Recognition of a phage tail assembly protein by a minibinder

A methionine lies among lysines on a helical face of the target, a phage tail assembly protein from an unclassified Anaerocolumna. The sequence shown may be one domain of that protein.

Target sequence: MNEKEMTTTETVTKVHVIQFKAPYLFECMEYKEIDLSGLDDLSTDDLLTAENMYLKTGGTSINPETTLLYSLILAHIASDKPFEFFGKLPAKEAMKIKKEVYRFFYGRV

Starting minibinder, 70 residues: GLSRAQHYDPALEFARDMMTFYIRHRDYDDAREYADYFLERQNDPVVRRARYFDEVRRLAQQVQAGLAAQ

In silico complex, binder last:
């Protein structure tokens, strides 16, 4: 379900790119989006890293991919952003990341 | 999935979490897709016996009420 049905974006095809509602300021740089296309290229080592980070930070869900914490960890791994980038995102933008990671694992709700 | 009474349904858990967040922020437009997902499935016997069914049903009703009031 990634980019099909996206007739409005035939000029720009953006798999796993999340547009922020307002520019996000991090370390004196403005960001209007975050590119999570690295989700398609995750390795076994990446998933093991994400699992270890999730457990170390107190994660307890039997389905981590439905949680915000795990979603932000994967976004960190799948992007060129440090984990601290995600800690100050407006909550509504973080929920878009949670939705994107869930869709990566399960397709749609 | 497997036929089990009262089994864990990650899609319902996810819908619960997303609707809870969006309702708290009065963002019923963003919550709508999760309410619609549930309402589409609410008469499926497997869904009716899944964990969180009653909570998700109440959340979906709140989303519908919020959308109607806008």
């Amino acid at each position: 379900m990634n980019e099909k049905e996206m007739t409005t974006t035939e000029t720009v095809t953006k798999v796993h790119v999340i547009q922020f509602k307002a520019p996000y300021l991090f370390e004196c740089m403005e960001y209007k989006e975050i590119d999570l296309s690295g989700l398609d290229d995750l390795s076994t080592d990446d998933l093991l890293t994400a699992e270890n980070m999730y457990l170390k930070t107190g994660g307890t869900s039997i389905n981590p991919e439905t949680t915000l914490l795990y979603s932000l960890i994967l976004a960190h791994i799948a992007s060129d952003k440090p984990f601290e980038f995600f800690g100050k995102l407006p909550a509504k933008e973080a929920m878009k990341i949670k939705k994107e990671v869930y869709r990566f694992f399960y397709g749609r709700v | 999935g497997l036929s089990r009474a009262q089994h864990y349904d990650p899609a319902l858990e996810f819908a619960r979490d997303m609707m809870t967040f969006y309702i708290r922020h009065r963002d019923y437009d963003d919550a709508r897709e999760y309410a619609d997902y549930f309402l589409e499935r609410q008469n499926d016997p497997v869904v009716r016996r899944a964990r969180y069914f009653d909570e998700v049903r109440r959340l979906a009703q709140q989303v519908q009420a919020g959308l109607a009031a806008q």

Every structure here is modelled, and every verdict on binding is a prediction drawn from scoring the modelled interface, not a measurement. Each candidate carries binder mutations made on the template, the best design so far, and is compared with it. The first template is the starting design, which the model cannot place reliably on the target.

1. E13F/Y34F/Y37L leaves predicted affinity about the same. Phe13, in the binder's first helix, rests against target Thr66. In the second helix, Phe34 meets target Lys99 and Val109, while Leu37 grazes target Arg108 and Val109. These greasier side chains find partners but bring no advantage, so the template stays.

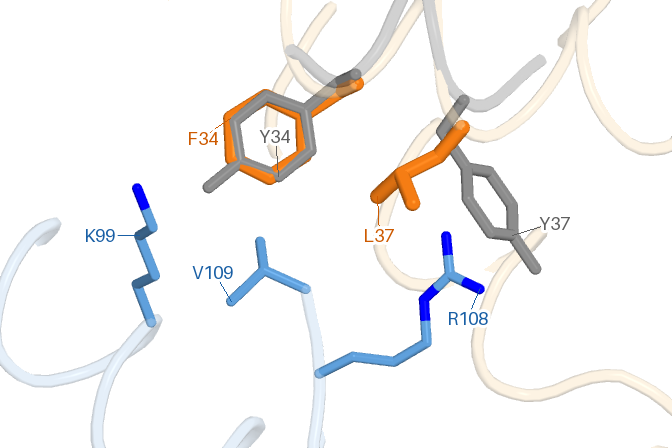
Y34F and Y37L with target Lys99, Arg108 and Val109; in the close-ups, old side chains are gray, new ones orange and target residues blue. Only one of the repeated predictions is pictured each time, with dashes for its possible hydrogen bonds; the description keeps to bonds found in a majority of the models.

2. E13R/F14H/M18A/F21W is inferior by the score. The first helix reverses a charge, gives up hydrophobic surface at positions 14 and 18, and takes a larger ring at 21. Neither candidate nor template docks convincingly, so no contact can be blamed.

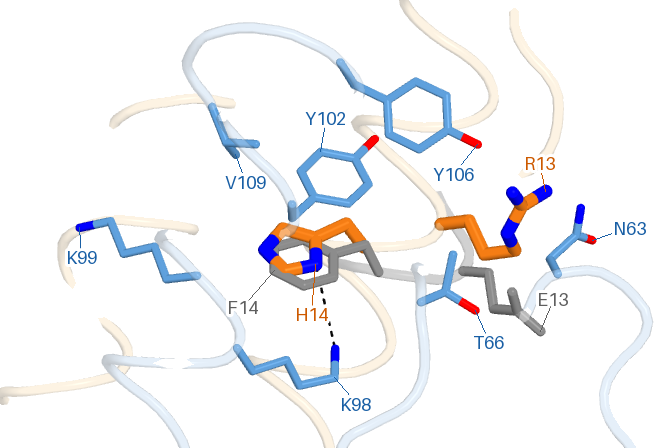
F14H and E13R with target Asn63, Thr66, Lys98 and Tyr102.

3. A11D/F14E/D17H/Y34V gives a predicted loss. Two acids enter the first helix, one displacing a phenyl ring, while another acid leaves and the second helix loses a tyrosine. Less aromatic surface may be the cost, but the placement remains too uncertain to tell.

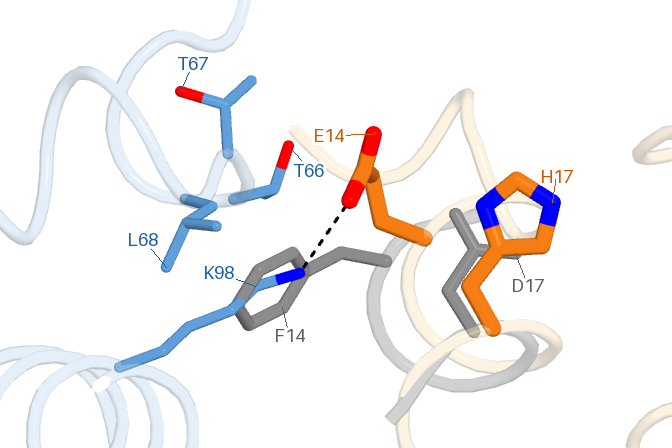
F14E and D17H with target Thr66, Leu68 and Lys98, the old binder laid onto the new pose.

4. With H25F/D27Y/Y34N, predicted affinity is lower. The end of the first helix and the following loop take on nonpolar ring surface, the loop loses a negative charge, and position 34 shrinks to an amide. No dependable interface emerges to explain the result.

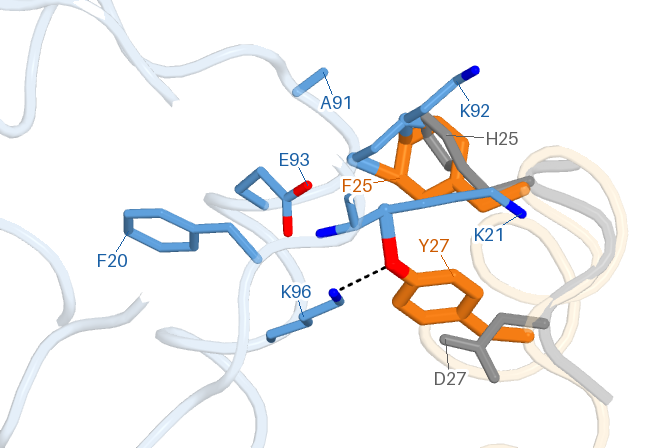
D27Y and H25F with target Ala91, Lys92 and Glu93, the old binder laid onto the new pose.

5. D17K/M18Y/F21D/Y34W is predicted to be harmful. It reverses the charge at binder position 17, replaces the ring at 21 with an acid, and adds bulk at 18 and 34. The binding mode is again unresolved, and the template stands.

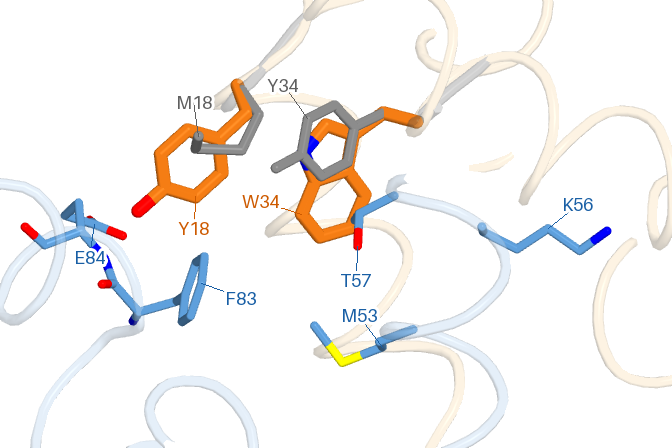
M18Y and Y34W with target Met53, Lys56 and Phe83, the old binder laid onto the new pose.

6. P10H/A11Y/H25D is predicted to be harmless, though no better. Two aromatic side chains arrive early in the first helix and an acid at its far end. They do not settle the binder onto the target, and they are not kept.

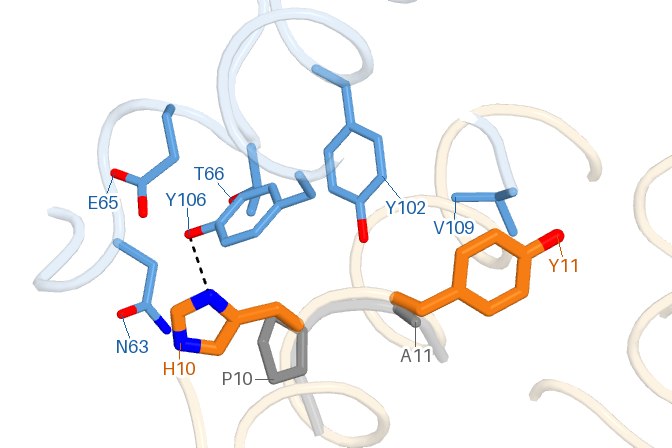
P10H and A11Y with target Asn63, Tyr102 and Tyr106.

7. Y8N/D17Q/M18W/F21E brings a predicted loss. Along the first helix, amides replace a tyrosine and an acid, a rigid indole replaces flexible methionine, and a charge replaces Phe21. Without a trustworthy pose, the cause stays open.

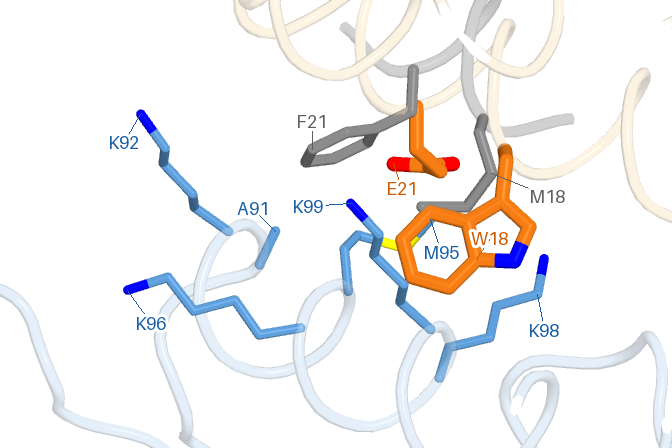
M18W and F21E with target Lys92, Met95 and Lys98.

8. For P10I/A15M/R41H, predicted affinity is much higher, and this candidate becomes the template. The binder now has a defined pose, with Ile10 of the first helix lying against target Tyr106. Its Met15 and His41 make no lasting target contact. A branched hydrocarbon suits a tyrosine ring, and removing proline may steady the helix, although histidine here brought no gain in candidate 6. The three mutations share the credit.

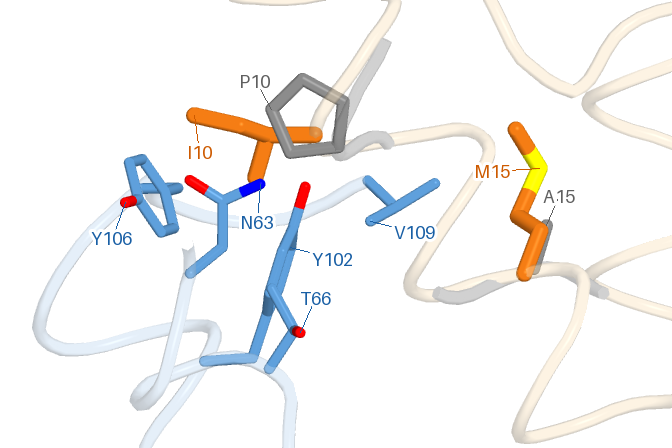
P10I and A15M with target Asn63, Tyr102, Tyr106 and Val109.

9. I10V/F14A/Y34W/Y37H produces a large predicted loss, and the defined pose disappears. In the template, Phe14 nestles among target Lys98, Lys99, Tyr102 and Val109, a space alanine cannot fill. The candidate also shortens Ile10 beside target Tyr106, replaces Tyr37 on target Val109, and enlarges Tyr34, which only brushed target Lys99. Lost hydrophobic packing is the likely cause.

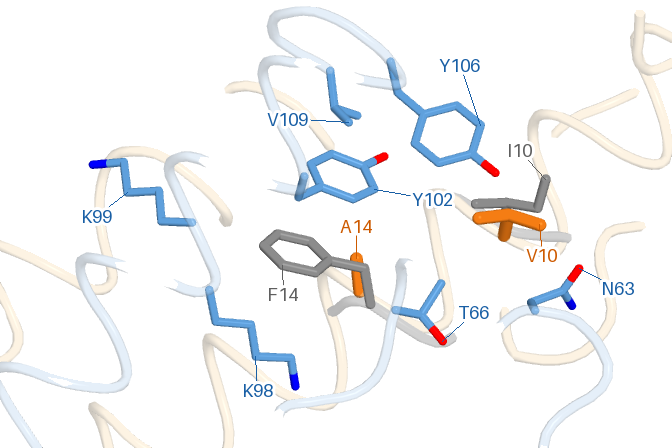
I10V and F14A with target Lys98, Lys99, Tyr102, Tyr106 and Val109.

10. D9E/R24D/R49N/Q64E makes no real difference to predicted affinity. These positions, one in each of the third and fourth helices and two in the first, stay clear of the target before and after. The binder becomes more negative without benefit, and the template is retained.

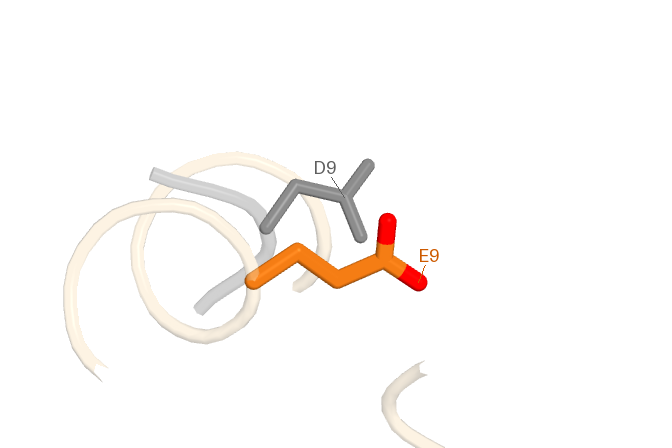
D9E, with no target residue near enough to draw.

11. I10N/F14M/Y34Q/Y37M is far inferior by the score and no longer docks reliably. Polar asparagine replaces the Ile10 that covered target Tyr106, and flexible chains replace the binder's rings at 14, 34 and 37. Methionine is still hydrophobic, so the result may reflect a need for shape as well as nonpolar surface.

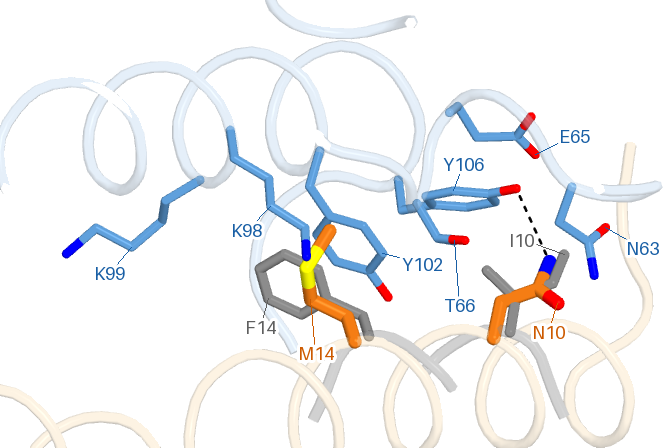
F14M and I10N with target Asn63, Lys98, Tyr102 and Tyr106.

12. Predicted affinity falls steeply with A11L/D17N/D27E/E33D, and the pose becomes uncertain. The template has three salt bridges: its Asp17 to target Lys98, Asp27 to target Lys92, and Glu33 to target Lys99. This candidate neutralizes the first acid and changes the reach of the others. Leucine may also crowd target Tyr102, which binder Ala11 just touched. Mutations that look conservative can evidently be costly together.

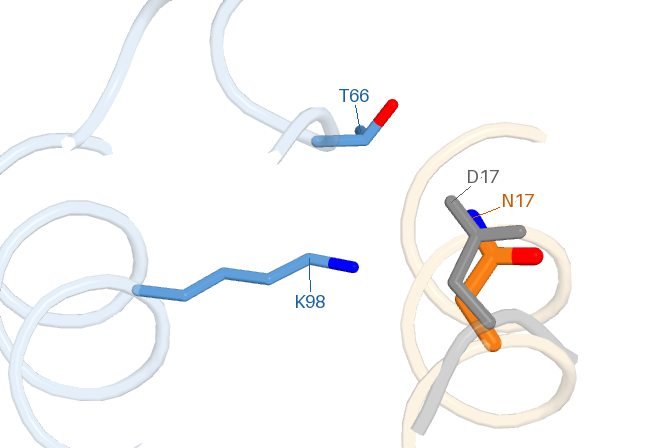
D17N with target Thr66 and Lys98.

13. R24D/H25N/R58G/A60V is predicted to be helpful and becomes the template. None of these positions, at the end of the first helix and within the fourth, holds a steady target contact before or after. Shedding positive charge might suit a lysine-rich site, but candidate 10 did so too, R24D included, without gain. The contacts leave this improvement unexplained.

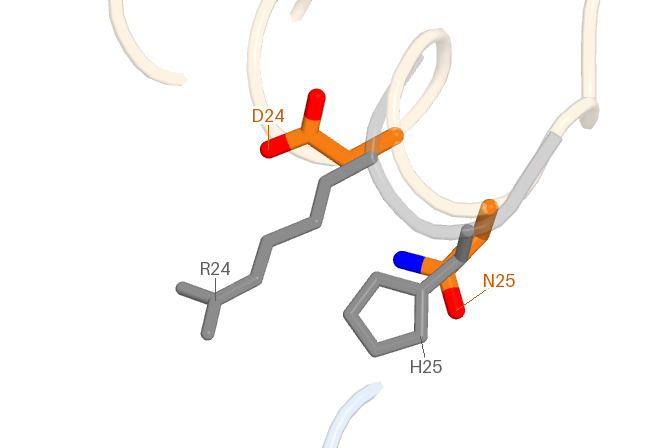
H25N and R24D, with no target residue near enough to draw.

14. D9E/A50G/Y52N scores about level with the template and is not adopted. Position 9 and the two loop positions remain out of contact with the target. Elsewhere, binder His7 comes to rest on target Tyr106, but that addition yields no predicted gain.

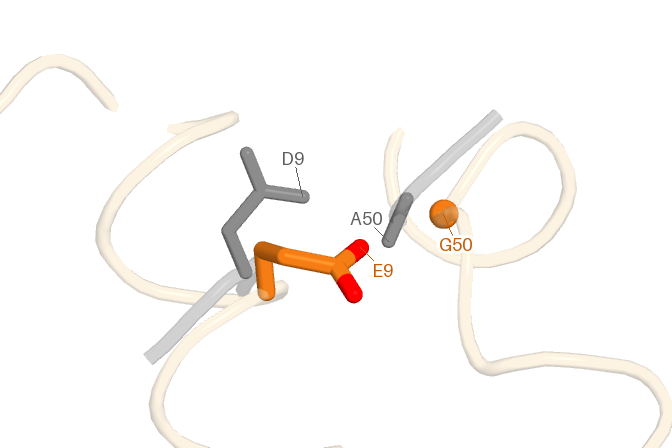
D9E and A50G, with no target residue near enough to draw.

15. E13R/D17Y/E33L is predicted to be very harmful, and the model loses its firm placement. In the template, Glu13 hydrogen-bonds to target Asn63, while Asp17 and Glu33 pair with target Lys98 and Lys99. Removing all three acids and adding an arginine probably spoils the charge match with this basic face.

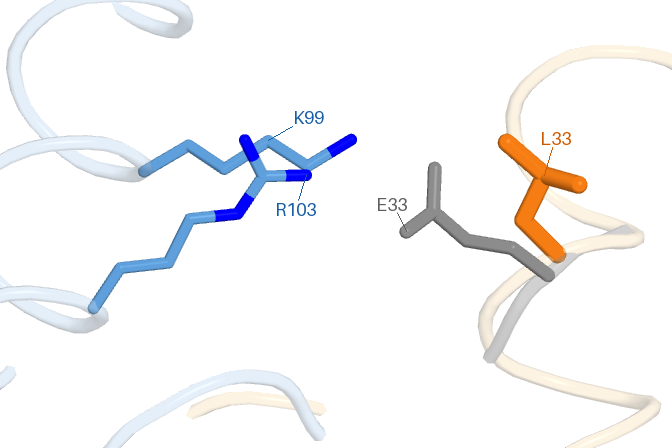
E33L with target Lys99 and Arg103, the variant laid onto the earlier design's pose.

16. With E13L/D17E/F21W/E33R, predicted affinity is much lower. Binder Leu13 trades the hydrogen bond for packing on target Asn63 and Thr66. Glu17 keeps its charge yet only skims target Thr66 and Lys98, and Arg33 gives up the bridge to target Lys99 and sits near the like charge of target Arg108. Trp21 covers target Ala91, Lys92 and Met95, as Phe21 did. Binder Met18 picks up target Lys99, while Ile10 leaves target Asn63. The broken polar pairings seem the likeliest cause.

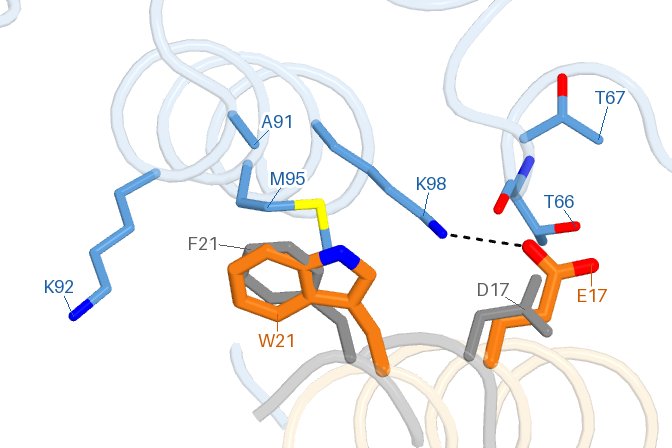
F21W and D17E with target Thr66, Ala91, Lys92, Met95 and Lys98.

17. A large predicted loss follows I10P/N25H/Q42R, which restores two starting residues. Binder Pro10 still meets target Asn63 and Tyr106, as Ile10 does, His25 lightly touches target Lys92, and Arg42 stays clear in its loop. The contacts hardly account for the drop. Proline, which lacks a backbone NH, may disturb the helix, but its effect is not isolated.

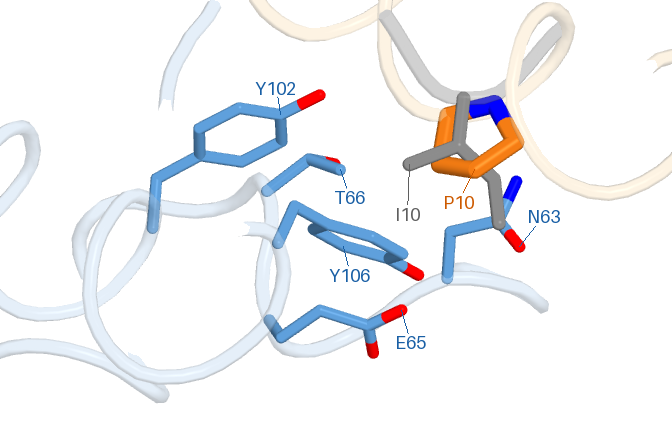
I10P with target Asn63, Thr66, Tyr102 and Tyr106.

18. L2M/I10M/D17L/E33Y is markedly inferior by the score. Binder Met10 adds target Thr66 and Tyr102 to its partners. Tyr33 lies against target Lys99 and Arg108 and hydrogen-bonds to target Arg103 and the Arg108 backbone, and binder Tyr37 also reaches that arginine. However, both salt bridges at 17 and 33 are gone, Leu17 finds no steady partner, Met2 loosens the hold on target Tyr106, and Phe14 parts from target Lys99 and Val109. The new contacts apparently cannot replace the old.

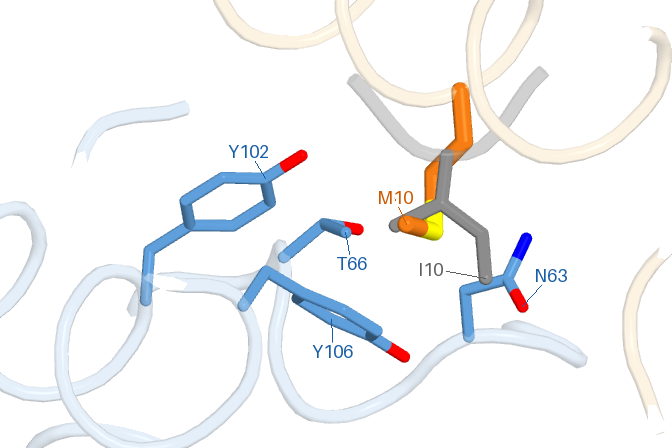
I10M with target Asn63, Thr66, Tyr102 and Tyr106.

19. R26E/L39R/N43D/V47F gives a predicted gain and becomes the template. The mutated positions, in two loops and the second and third helices, make no stable target contact in either design. Binder His7 settles on target Tyr106, but it did so without benefit in candidate 14. An indirect effect on the fold or charge distribution is possible.

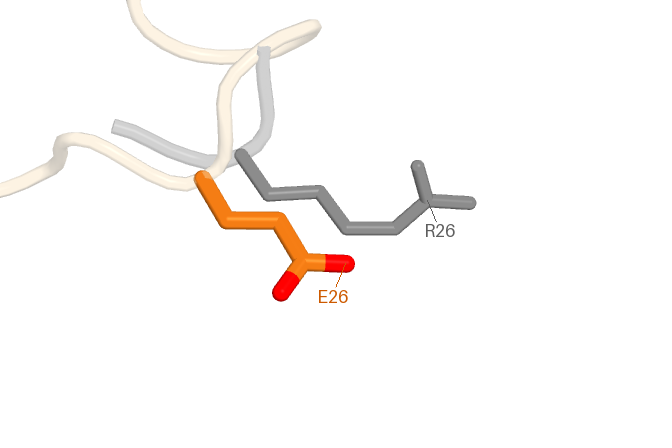
R26E, with no target residue near enough to draw.

The best design overall is candidate 19, which also carries the mutations of candidates 8 and 13. It is far superior to the start by the score, and its interface is modelled with confidence.

Final sequence: GLSRAQHYDIALEFMRDMMTFYIDNEDYDDAREYADYFREHQDDPVFRRARYFDEVRGLVQQVQAGLAAQ

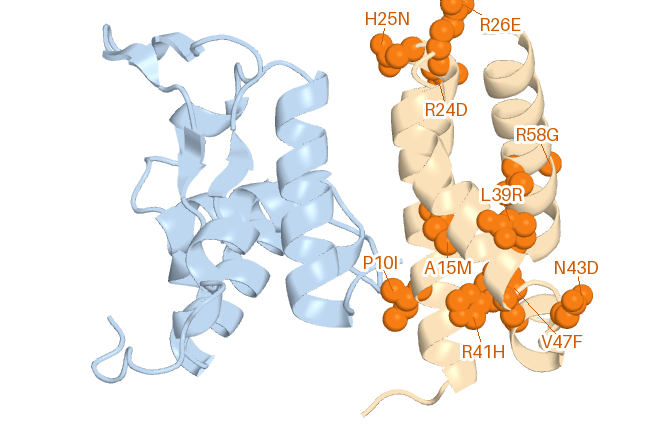
The whole final complex, with the target pale blue, the binder pale orange and side chains that differ from the start as orange spheres.

The predictions favor a hydrophobic stripe along the binder's first helix. Ile10 lies on target Asn63 and Tyr106, with Leu2 and His7 also gathered around that tyrosine. Binder Phe14 fills the space among target Lys98, Lys99, Tyr102 and Val109, using the hydrocarbon stems of the lysines. Further along, Met18 covers target Met95 and Lys98, and Phe21 covers target Ala91, Lys92 and Met95. The binder's Met15, Tyr34 and Tyr37 close around target Val109.

Beside this stripe, the predictions favor acids of the right length: Asp17 for target Lys98, Asp27 for target Lys92, Glu33 for target Lys99, and Glu13 for a hydrogen bond to target Asn63. They disfavor candidates that neutralize, reverse or resize these acids, remove the ring at 14, or replace Ile10, even when new contacts appear. Because every candidate carries several mutations, these preferences describe the pattern as a whole more securely than any single position.